Engineer: The target is an SCP2 domain-containing protein from a Gammaproteobacteria bacterium, and the chain shown may be only one domain of it: MTRDECREELRKNFFAAAATEYDVFIGLTVQDQQLCCHVSGEGIDFVTNPPDVNFSFKSWEAVWGLLLGDMDPIAAFMAGQFRSDGYLTLLFLVLAIFRSPNRPQIPD
The binder is a nanobody, numbered here sequentially along the chain rather than by an antibody scheme, and its starting sequence is: QVQLVESGGGSVQAGGSLRLSCAASGYTDGIFLIAWFRQAPGKGDERVAVIFIEDGTTNYADSVKGRFTISQDNAKNTVYLQMNSLKPEDTALYYCASIDKRATDSDDVNWGQGTQVTVSS
Where do the two meet?

Analyst: The target offers a mostly greasy patch: Ile74, Ala75, Phe77, Met78 and Ala79 on one helical stretch, and Leu88, Thr89 and Phe92 on another. Its edges are more polar, with Asp72, Arg83 and Ser84, and Gly80, Gly86 and Tyr87 lie in loops. On the binder, Phe32 and Leu33 in CDR1, Phe52 in CDR2, and Ala97, Ile99 and Ser106 in CDR3 rest against the greasy surface, helped by framework Phe37 and Trp111. Binder Arg47 pairs with target Asp72, binder Asp105 pairs with target Arg83, and the backbone of binder Thr104 hydrogen-bonds with that of target Ser84.

Engineer: How firm is all this?

Analyst: It is computed, not measured: both the structures and the verdicts on binding come from modelling, so whether any of these designs really binds is unknown.

Engineer: Start with three replacements: Phe52 to Tyr in CDR2, with Thr104 to Asn and Asp105 to Arg in CDR3. Do they leave binding unchanged?

Analyst: No, predicted binding goes down. In the starting design, Phe52 touches target Phe92 and Ile106, while Asp105 pairs with target Arg83. The mutant's modelled complex is too uncertain to read new contacts from. A likely contributor is charge, since Arg105 would put a positive group where a negative one had faced Arg83, though the three replacements can't be separated. The start remains the running best.

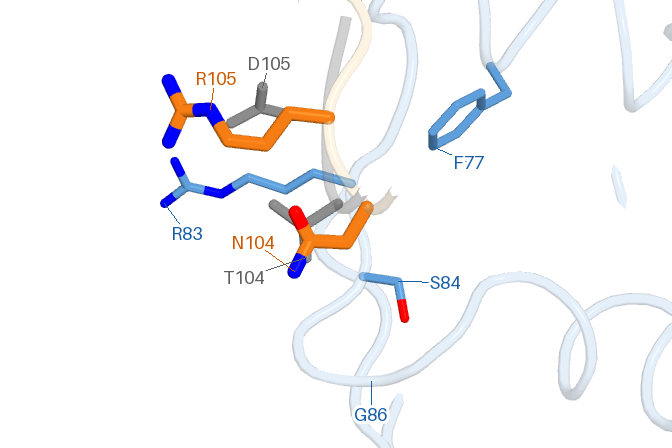
Close-up of Thr104 to Asn and Asp105 to Arg near target Phe77, Arg83, Ser84 and Gly86, with the old side chains gray, the new ones orange and the target's residues blue. These views use one predicted model apiece and draw its polar contacts as dashes; the description keeps to bonds found in a majority of the models.

Engineer: Next, two CDR3 replacements, Thr104 to Asp and Ser106 to Ile. Does this mutant show enhanced affinity over the running best?

Analyst: No, its predicted affinity is much diminished. Thr104 sits against target Ser84 and Ser106 against target Met78, but the mutant's placement is too unsure to show what replaces those contacts. Isoleucine is bulkier than serine and may crowd the spot beside Met78; that is only an inference, and Asp104 could matter as much. The running best stays put.

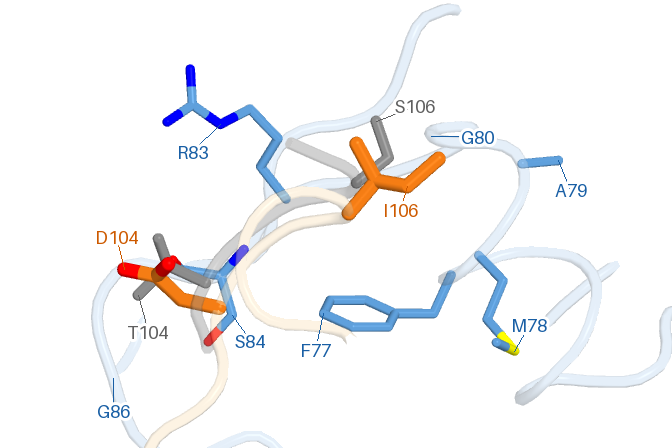
Close-up of Thr104 to Asp and Ser106 to Ile near target Phe77, Met78, Ala79, Gly80, Arg83, Ser84 and Gly86.

Engineer: Would you be able to tell me whether Ile99 to Leu plus Val109 to Thr, both in CDR3, damages the interface between this binder and the target?

Analyst: No, the pair likely benefits binding, and this mutant becomes the running best. Ile99 touches target Phe77, Met78 and Leu88; Leu99 keeps the first two. Thr109 stays against Met78, as Val109 did. The contact list therefore doesn't explain the predicted gain. It does show that leucine, still fully greasy, suits position 99, and that the more polar threonine is tolerated at 109 in this pairing.

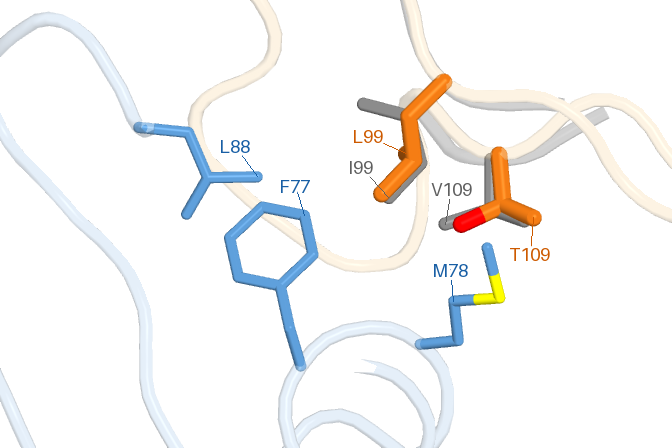
Close-up of Ile99 to Leu and Val109 to Thr near target Phe77, Met78 and Leu88.

Engineer: Suppose Phe32 to Asp and Leu33 to Phe, neighbors in CDR1, were introduced into the binder. What would happen to its binding?

Analyst: It would probably weaken. Phe32 lies against target Thr89 and Phe92, whereas Asp32 only grazes them. Phe33 keeps Leu33's contact with target Ile74. Elsewhere, Ala97 and Leu99 let go of Met78, and Ala103 lets go of Phe77. A charged aspartate is probably a poor partner for Phe92, although Phe33 may share the blame. Neither replacement is kept.

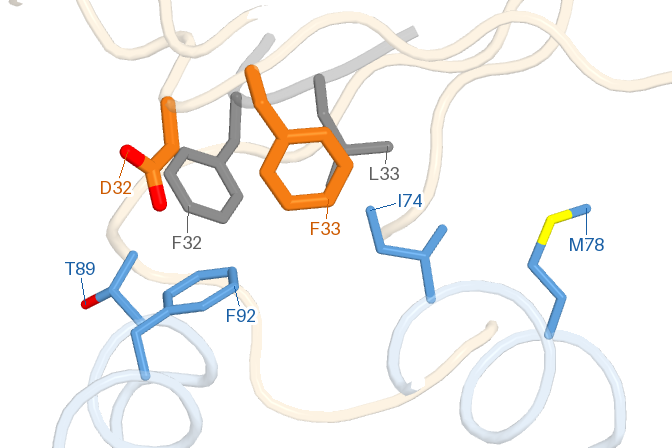
Close-up of Phe32 to Asp and Leu33 to Phe near target Ile74, Met78, Thr89 and Phe92.

Engineer: Is binding to the target enhanced by the mutant with Phe52 to Tyr in CDR2 and Ser106 to Asn in CDR3?

Analyst: No, it is diminished in the prediction. Tyr52 holds on to target Phe92, just as Phe52 does. Asn106 keeps Met78 and also reaches Ala79 and Gly80, so extra contact doesn't bring a better result. Both replacements add polarity beside a greasy surface, which may be the cost. The running best is unchanged.

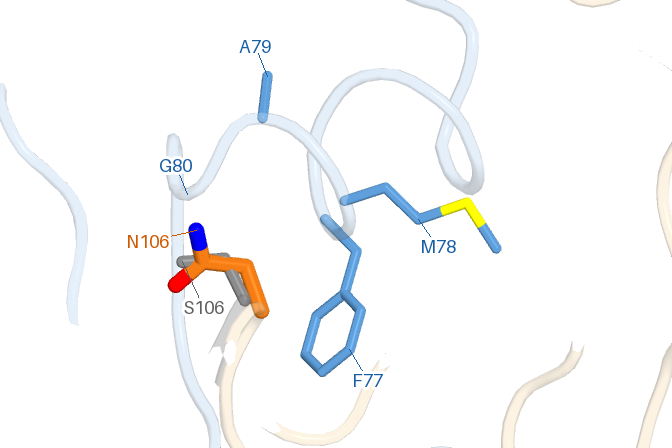
Close-up of Ser106 to Asn near target Phe77, Met78, Ala79 and Gly80.

Engineer: I was wondering whether you might tell me if Arg102 to Phe with Asp105 to Phe, both in CDR3, makes this a weaker binder of the target.

Analyst: Yes, a weaker binder, as modelled. Phe102 still rests on target Tyr87, as Arg102 does. Phe105 still lies against target Arg83, but it carries no charge, so Asp105's salt bridge is gone. That loss is a reasonable suspect, though Phe102 came along with it. The running best keeps Arg102 and Asp105.

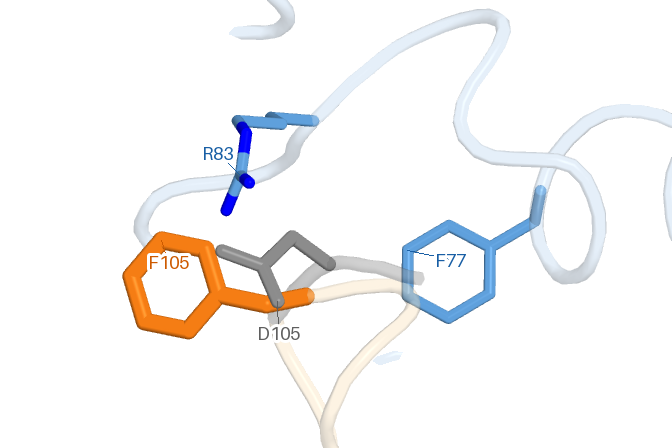
Close-up of Asp105 to Phe near target Phe77 and Arg83.

Engineer: Now Asn59 to Gly in CDR2, with Thr104 to Ala and Ser106 to Trp in CDR3. Do they leave binding unchanged?

Analyst: No, predicted binding goes down sharply. Asn59 has no lasting contact with the target, while Thr104 meets Ser84 and Ser106 meets Met78. No trustworthy placement emerges for the mutant, so its contacts can't be compared. Tryptophan is far larger than serine and may not fit beside Met78, but the trio can't be untangled. The running best stands.

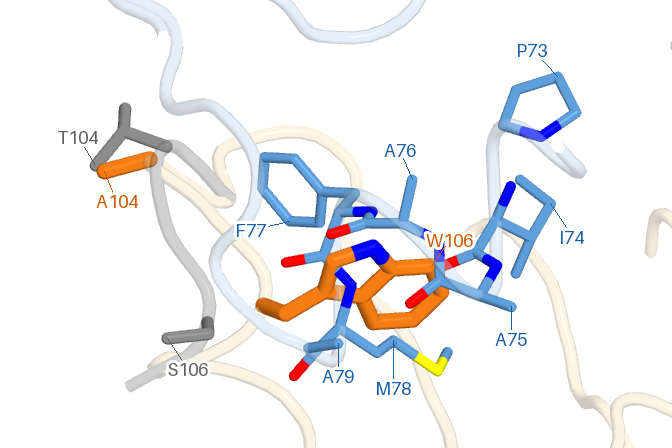
Close-up of Thr104 to Ala and Ser106 to Trp, laid onto the earlier design's pose, near target Pro73, Ile74, Ala75, Ala76, Phe77, Met78 and Ala79.

Engineer: Three CDR3 replacements follow: Leu99 back to Ile, Arg102 to His and Ser106 to Pro. Does the mutant show enhanced affinity over the running best?

Analyst: No, predicted affinity is diminished. Yet Ile99 touches Phe77 and Met78 and regains Leu88, His102 keeps Tyr87, Pro106 keeps Met78 and adds Gly80, and Thr109 gains Phe77. The contacts don't account for the drop. Proline's rigidity might strain the loop, but that is a guess. All three are dropped.

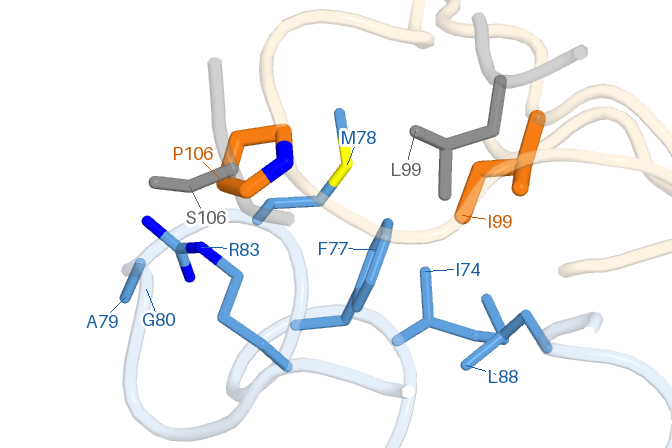
Close-up of Leu99 to Ile and Ser106 to Pro near target Ile74, Phe77, Met78, Ala79, Gly80, Arg83 and Leu88.

Engineer: Would you be able to tell me whether Phe52 to Ala in CDR2 with Thr104 to Ala in CDR3 damages the interface?

Analyst: Yes, binding likely suffers. Ala52 loses the contact with target Phe92 that Phe52 makes. Ala104 keeps the backbone hydrogen bond with Ser84 but not the side-chain contact, and Ala103 gains a backbone hydrogen bond with Leu88. Alanine is probably too small to reach Phe92 from position 52, though Ala104 may add to the loss. The running best carries on with Phe52 and Thr104.

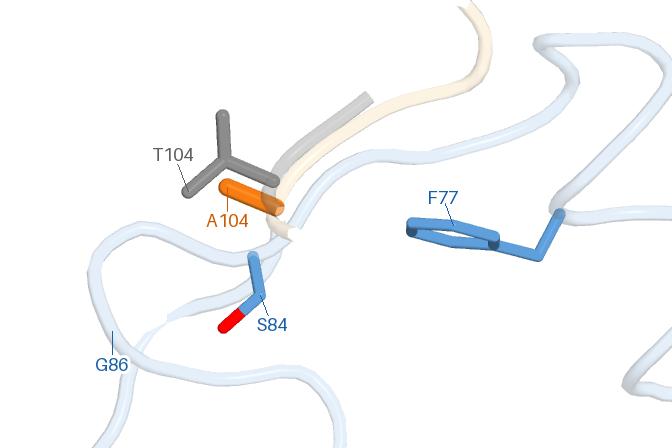
Close-up of Thr104 to Ala near target Phe77, Ser84 and Gly86.

Engineer: Suppose Thr104 to Leu and Asp105 to Phe, adjacent in CDR3, were introduced. What would happen to binding?

Analyst: It would probably weaken. Leu104 gives up Ser84, including the backbone hydrogen bond, and leans on target Gly86 and Tyr87 instead. Phe105 still touches Arg83 without the salt bridge, and Ala103 loses Phe77. Trading polar and charged partners for greasy ones seems a poor exchange at this edge, whichever replacement costs more. Neither is adopted.

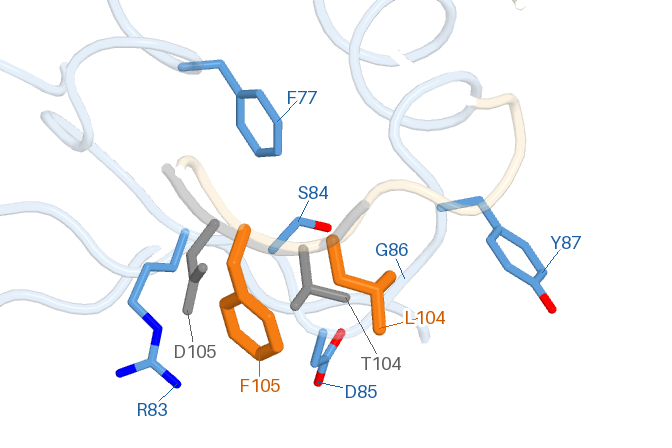
Close-up of Thr104 to Leu and Asp105 to Phe near target Phe77, Arg83, Ser84, Asp85, Gly86 and Tyr87.

Engineer: Is binding enhanced by the mutant with Phe32 to Leu in CDR1 and Phe52 to Leu in CDR2?

Analyst: Yes, enhanced, according to the prediction, and both leucines carry forward in a new running best. Leu32 keeps Phe32's contacts with Thr89 and Phe92 and adds Leu88. Leu52 stays against Phe92. Leucine is greasy like phenylalanine but smaller, and may settle better on this patch; the two replacements share the credit.

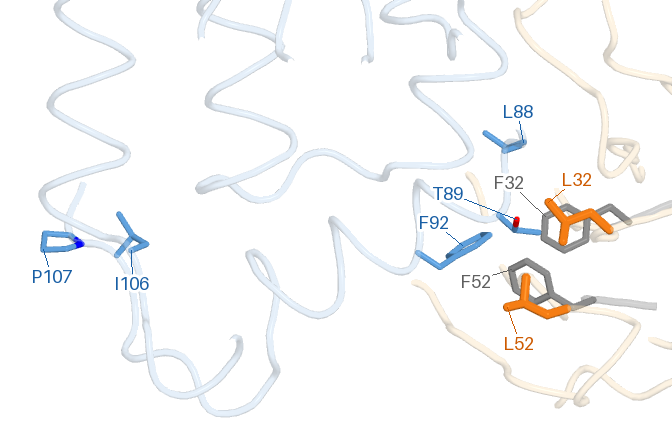
Close-up of Phe32 to Leu and Phe52 to Leu near target Leu88, Thr89, Phe92, Ile106 and Pro107.

Engineer: I was wondering whether you might tell me if Leu52 to Met in CDR2 with Leu99 to Met in CDR3 makes this a weaker binder.

Analyst: Yes, a weaker binder in the modelling. Met52 keeps Phe92. Met99 keeps Phe77, Met78 and Leu88 and adds Ile74. Thr109 gains Phe77, and a backbone hydrogen bond to Leu88 passes from Lys101 to Ala103. Nothing there clearly explains the decline. Methionine's floppier side chain may be a cost, and the running best retains both leucines.

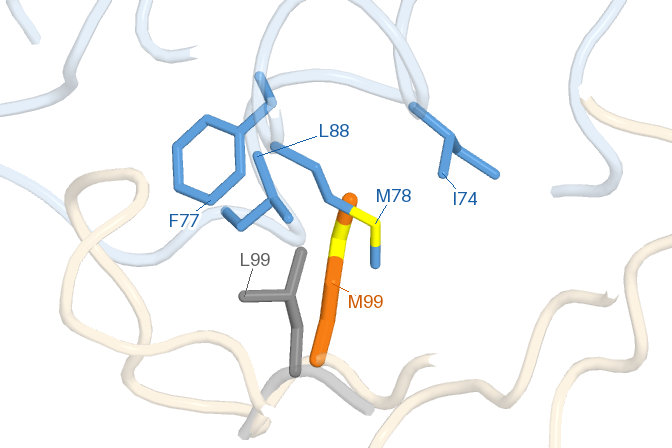
Close-up of Leu99 to Met near target Ile74, Phe77, Met78 and Leu88.

Engineer: Next come Leu32 to Val and Ala35 to Thr at CDR1, with Ser106 to Phe in CDR3. Do they leave binding unchanged?

Analyst: No, predicted binding goes down by a large margin. Leu32 covers Leu88, Thr89 and Phe92, Ala35 lightly meets Ile74, and Ser106 rests on Met78. The mutant's pose is too doubtful to say what survives. Phe106 may be too bulky beside Met78, but Val32 and Thr35 are equally open to suspicion. The running best holds.

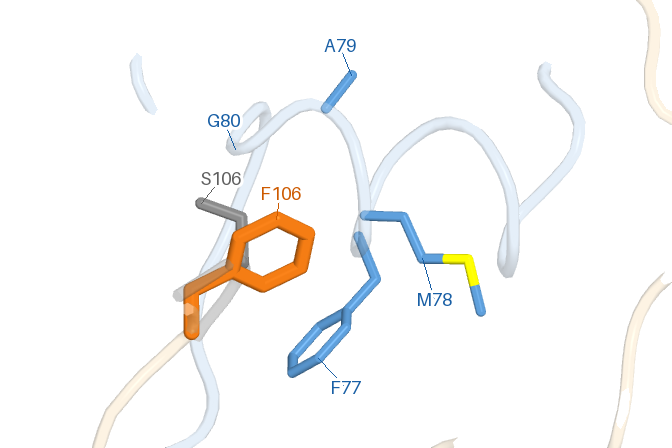
Close-up of Ser106 to Phe, laid onto the earlier design's pose, near target Phe77, Met78, Ala79 and Gly80.

Engineer: Does the mutant with Leu52 to Ile in CDR2 and Asp108 to Glu in CDR3 show enhanced affinity over the running best?

Analyst: No, predicted affinity is diminished. Ile52 touches Phe92 just as Leu52 does, and position 108 has no lasting contact with the target before or after. The contacts leave the result unexplained, and neither replacement can be singled out. Leu52 and Asp108 remain.

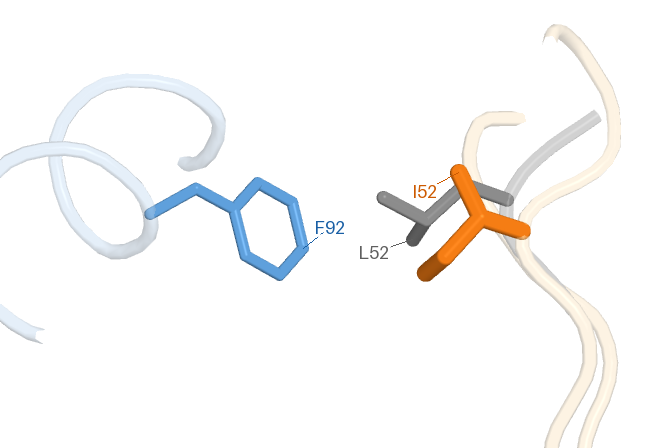
Close-up of Leu52 to Ile near target Phe92.

Engineer: Would you be able to tell me whether Leu33 to Phe in CDR1, with Leu99 to Phe and Arg102 to Lys in CDR3, damages the interface?

Analyst: Yes, binding likely suffers badly. Leu33 sits on Ile74 and Leu99 on Phe77, Met78 and Leu88, while Arg102 now makes no lasting contact. The mutant gives no dependable pose to compare. Two larger aromatic rings may overfill the greasy patch, but the replacements aren't separated. The running best is untouched.

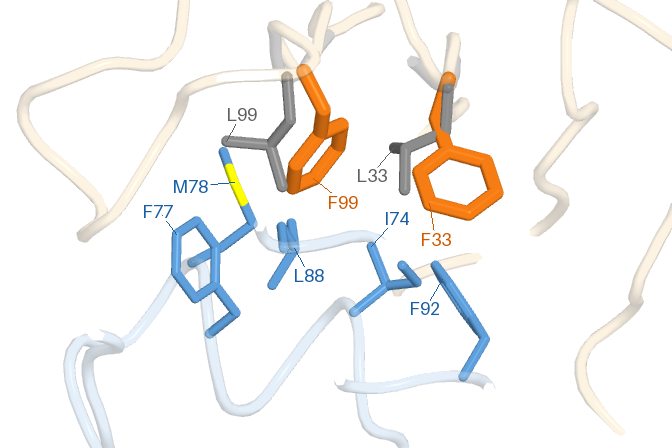
Close-up of Leu99 to Phe and Leu33 to Phe near target Ile74, Phe77, Met78, Leu88 and Phe92.

Engineer: Suppose Leu33 to Val in CDR1 and Leu99 to Ser in CDR3 were introduced. What would happen?

Analyst: Binding would probably weaken greatly. Val33 keeps Ile74, but Ser99 only skims Phe77, Met78 and Leu88. Ser106 also loses Met78. New contacts from Ala35 to Met78, Arg47 to Ala75 and Val50 to Ile74 don't rescue the prediction. Small, polar serine is likely a poor substitute for leucine at the center of a greasy patch, though Val33 may contribute. Both leucines stay.

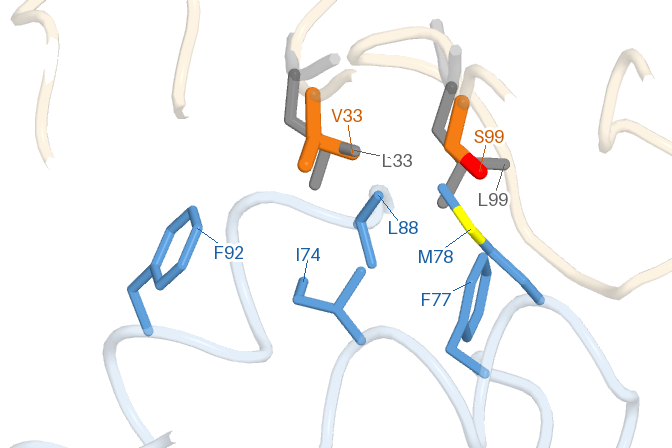
Close-up of Leu99 to Ser and Leu33 to Val near target Ile74, Phe77, Met78, Leu88 and Phe92.

Engineer: Is binding enhanced by the mutant with Leu52 to Ile and Ile53 to Thr in CDR2, plus Arg102 to His in CDR3?

Analyst: Yes, enhanced, by prediction, and all three replacements enter the running best. Ile52 keeps Phe92. Position 53 has no lasting target contact before or after, so Thr53 may simply suit a spot that needn't be greasy. His102 brushes Gly86, and the backbone of Ala103 gains a hydrogen bond to Ser84. Which replacement matters most is unresolved.

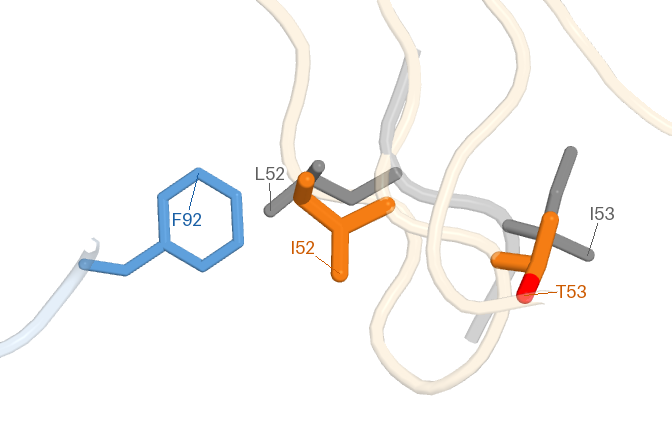
Close-up of Leu52 to Ile and Ile53 to Thr near target Phe92.

Engineer: Which design comes out best overall, and how does it compare with the start?

Analyst: That last mutant does, and it is predicted to bind far better than the start, with moderate confidence in its modelled interface. It carries Leu32, Ile52, Thr53, Leu99, His102 and Thr109, and its full sequence is: QVQLVESGGGSVQAGGSLRLSCAASGYTDGILLIAWFRQAPGKGDERVAVIITEDGTTNYADSVKGRFTISQDNAKNTVYLQMNSLKPEDTALYYCASLDKHATDSDDTNWGQGTQVTVSS

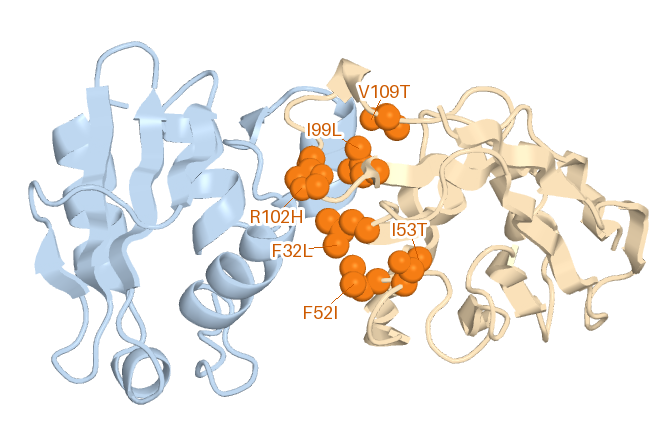
The whole final complex, with the target pale blue, the binder pale orange and the side chains that differ from the start as orange spheres.

Engineer: So what does this target want from a binder?

Analyst: The predictions favor greasy, mid-sized side chains over the helical patch. Leucine at 99 covers Phe77, Met78 and Leu88; serine, phenylalanine, methionine and a return to isoleucine all appear in weaker mutants. Leucine at 32 suits Leu88, Thr89 and Phe92, while mutants with aspartate or valine there fare worse. Leucine at 33 is worth keeping against Ile74.

Position 52 needs a greasy side chain that reaches Phe92. Leucine and isoleucine both appear in improved designs, but isoleucine also appears in a weaker one, so its partners matter. Alanine loses the contact, and tyrosine and methionine bring no gain.

At the polar edge, keep Asp105 for Arg83 and Thr104 beside Ser84. Every mutant that changes either is predicted to be weaker. Leave Ser106 small as well: asparagine, proline and bulkier greasy residues there all coincide with losses. Above all, avoid charge or small polar groups facing the greasy center, and avoid putting a positive charge opposite Arg83. Since nearly every replacement was tested in company, these are leanings rather than proven rules.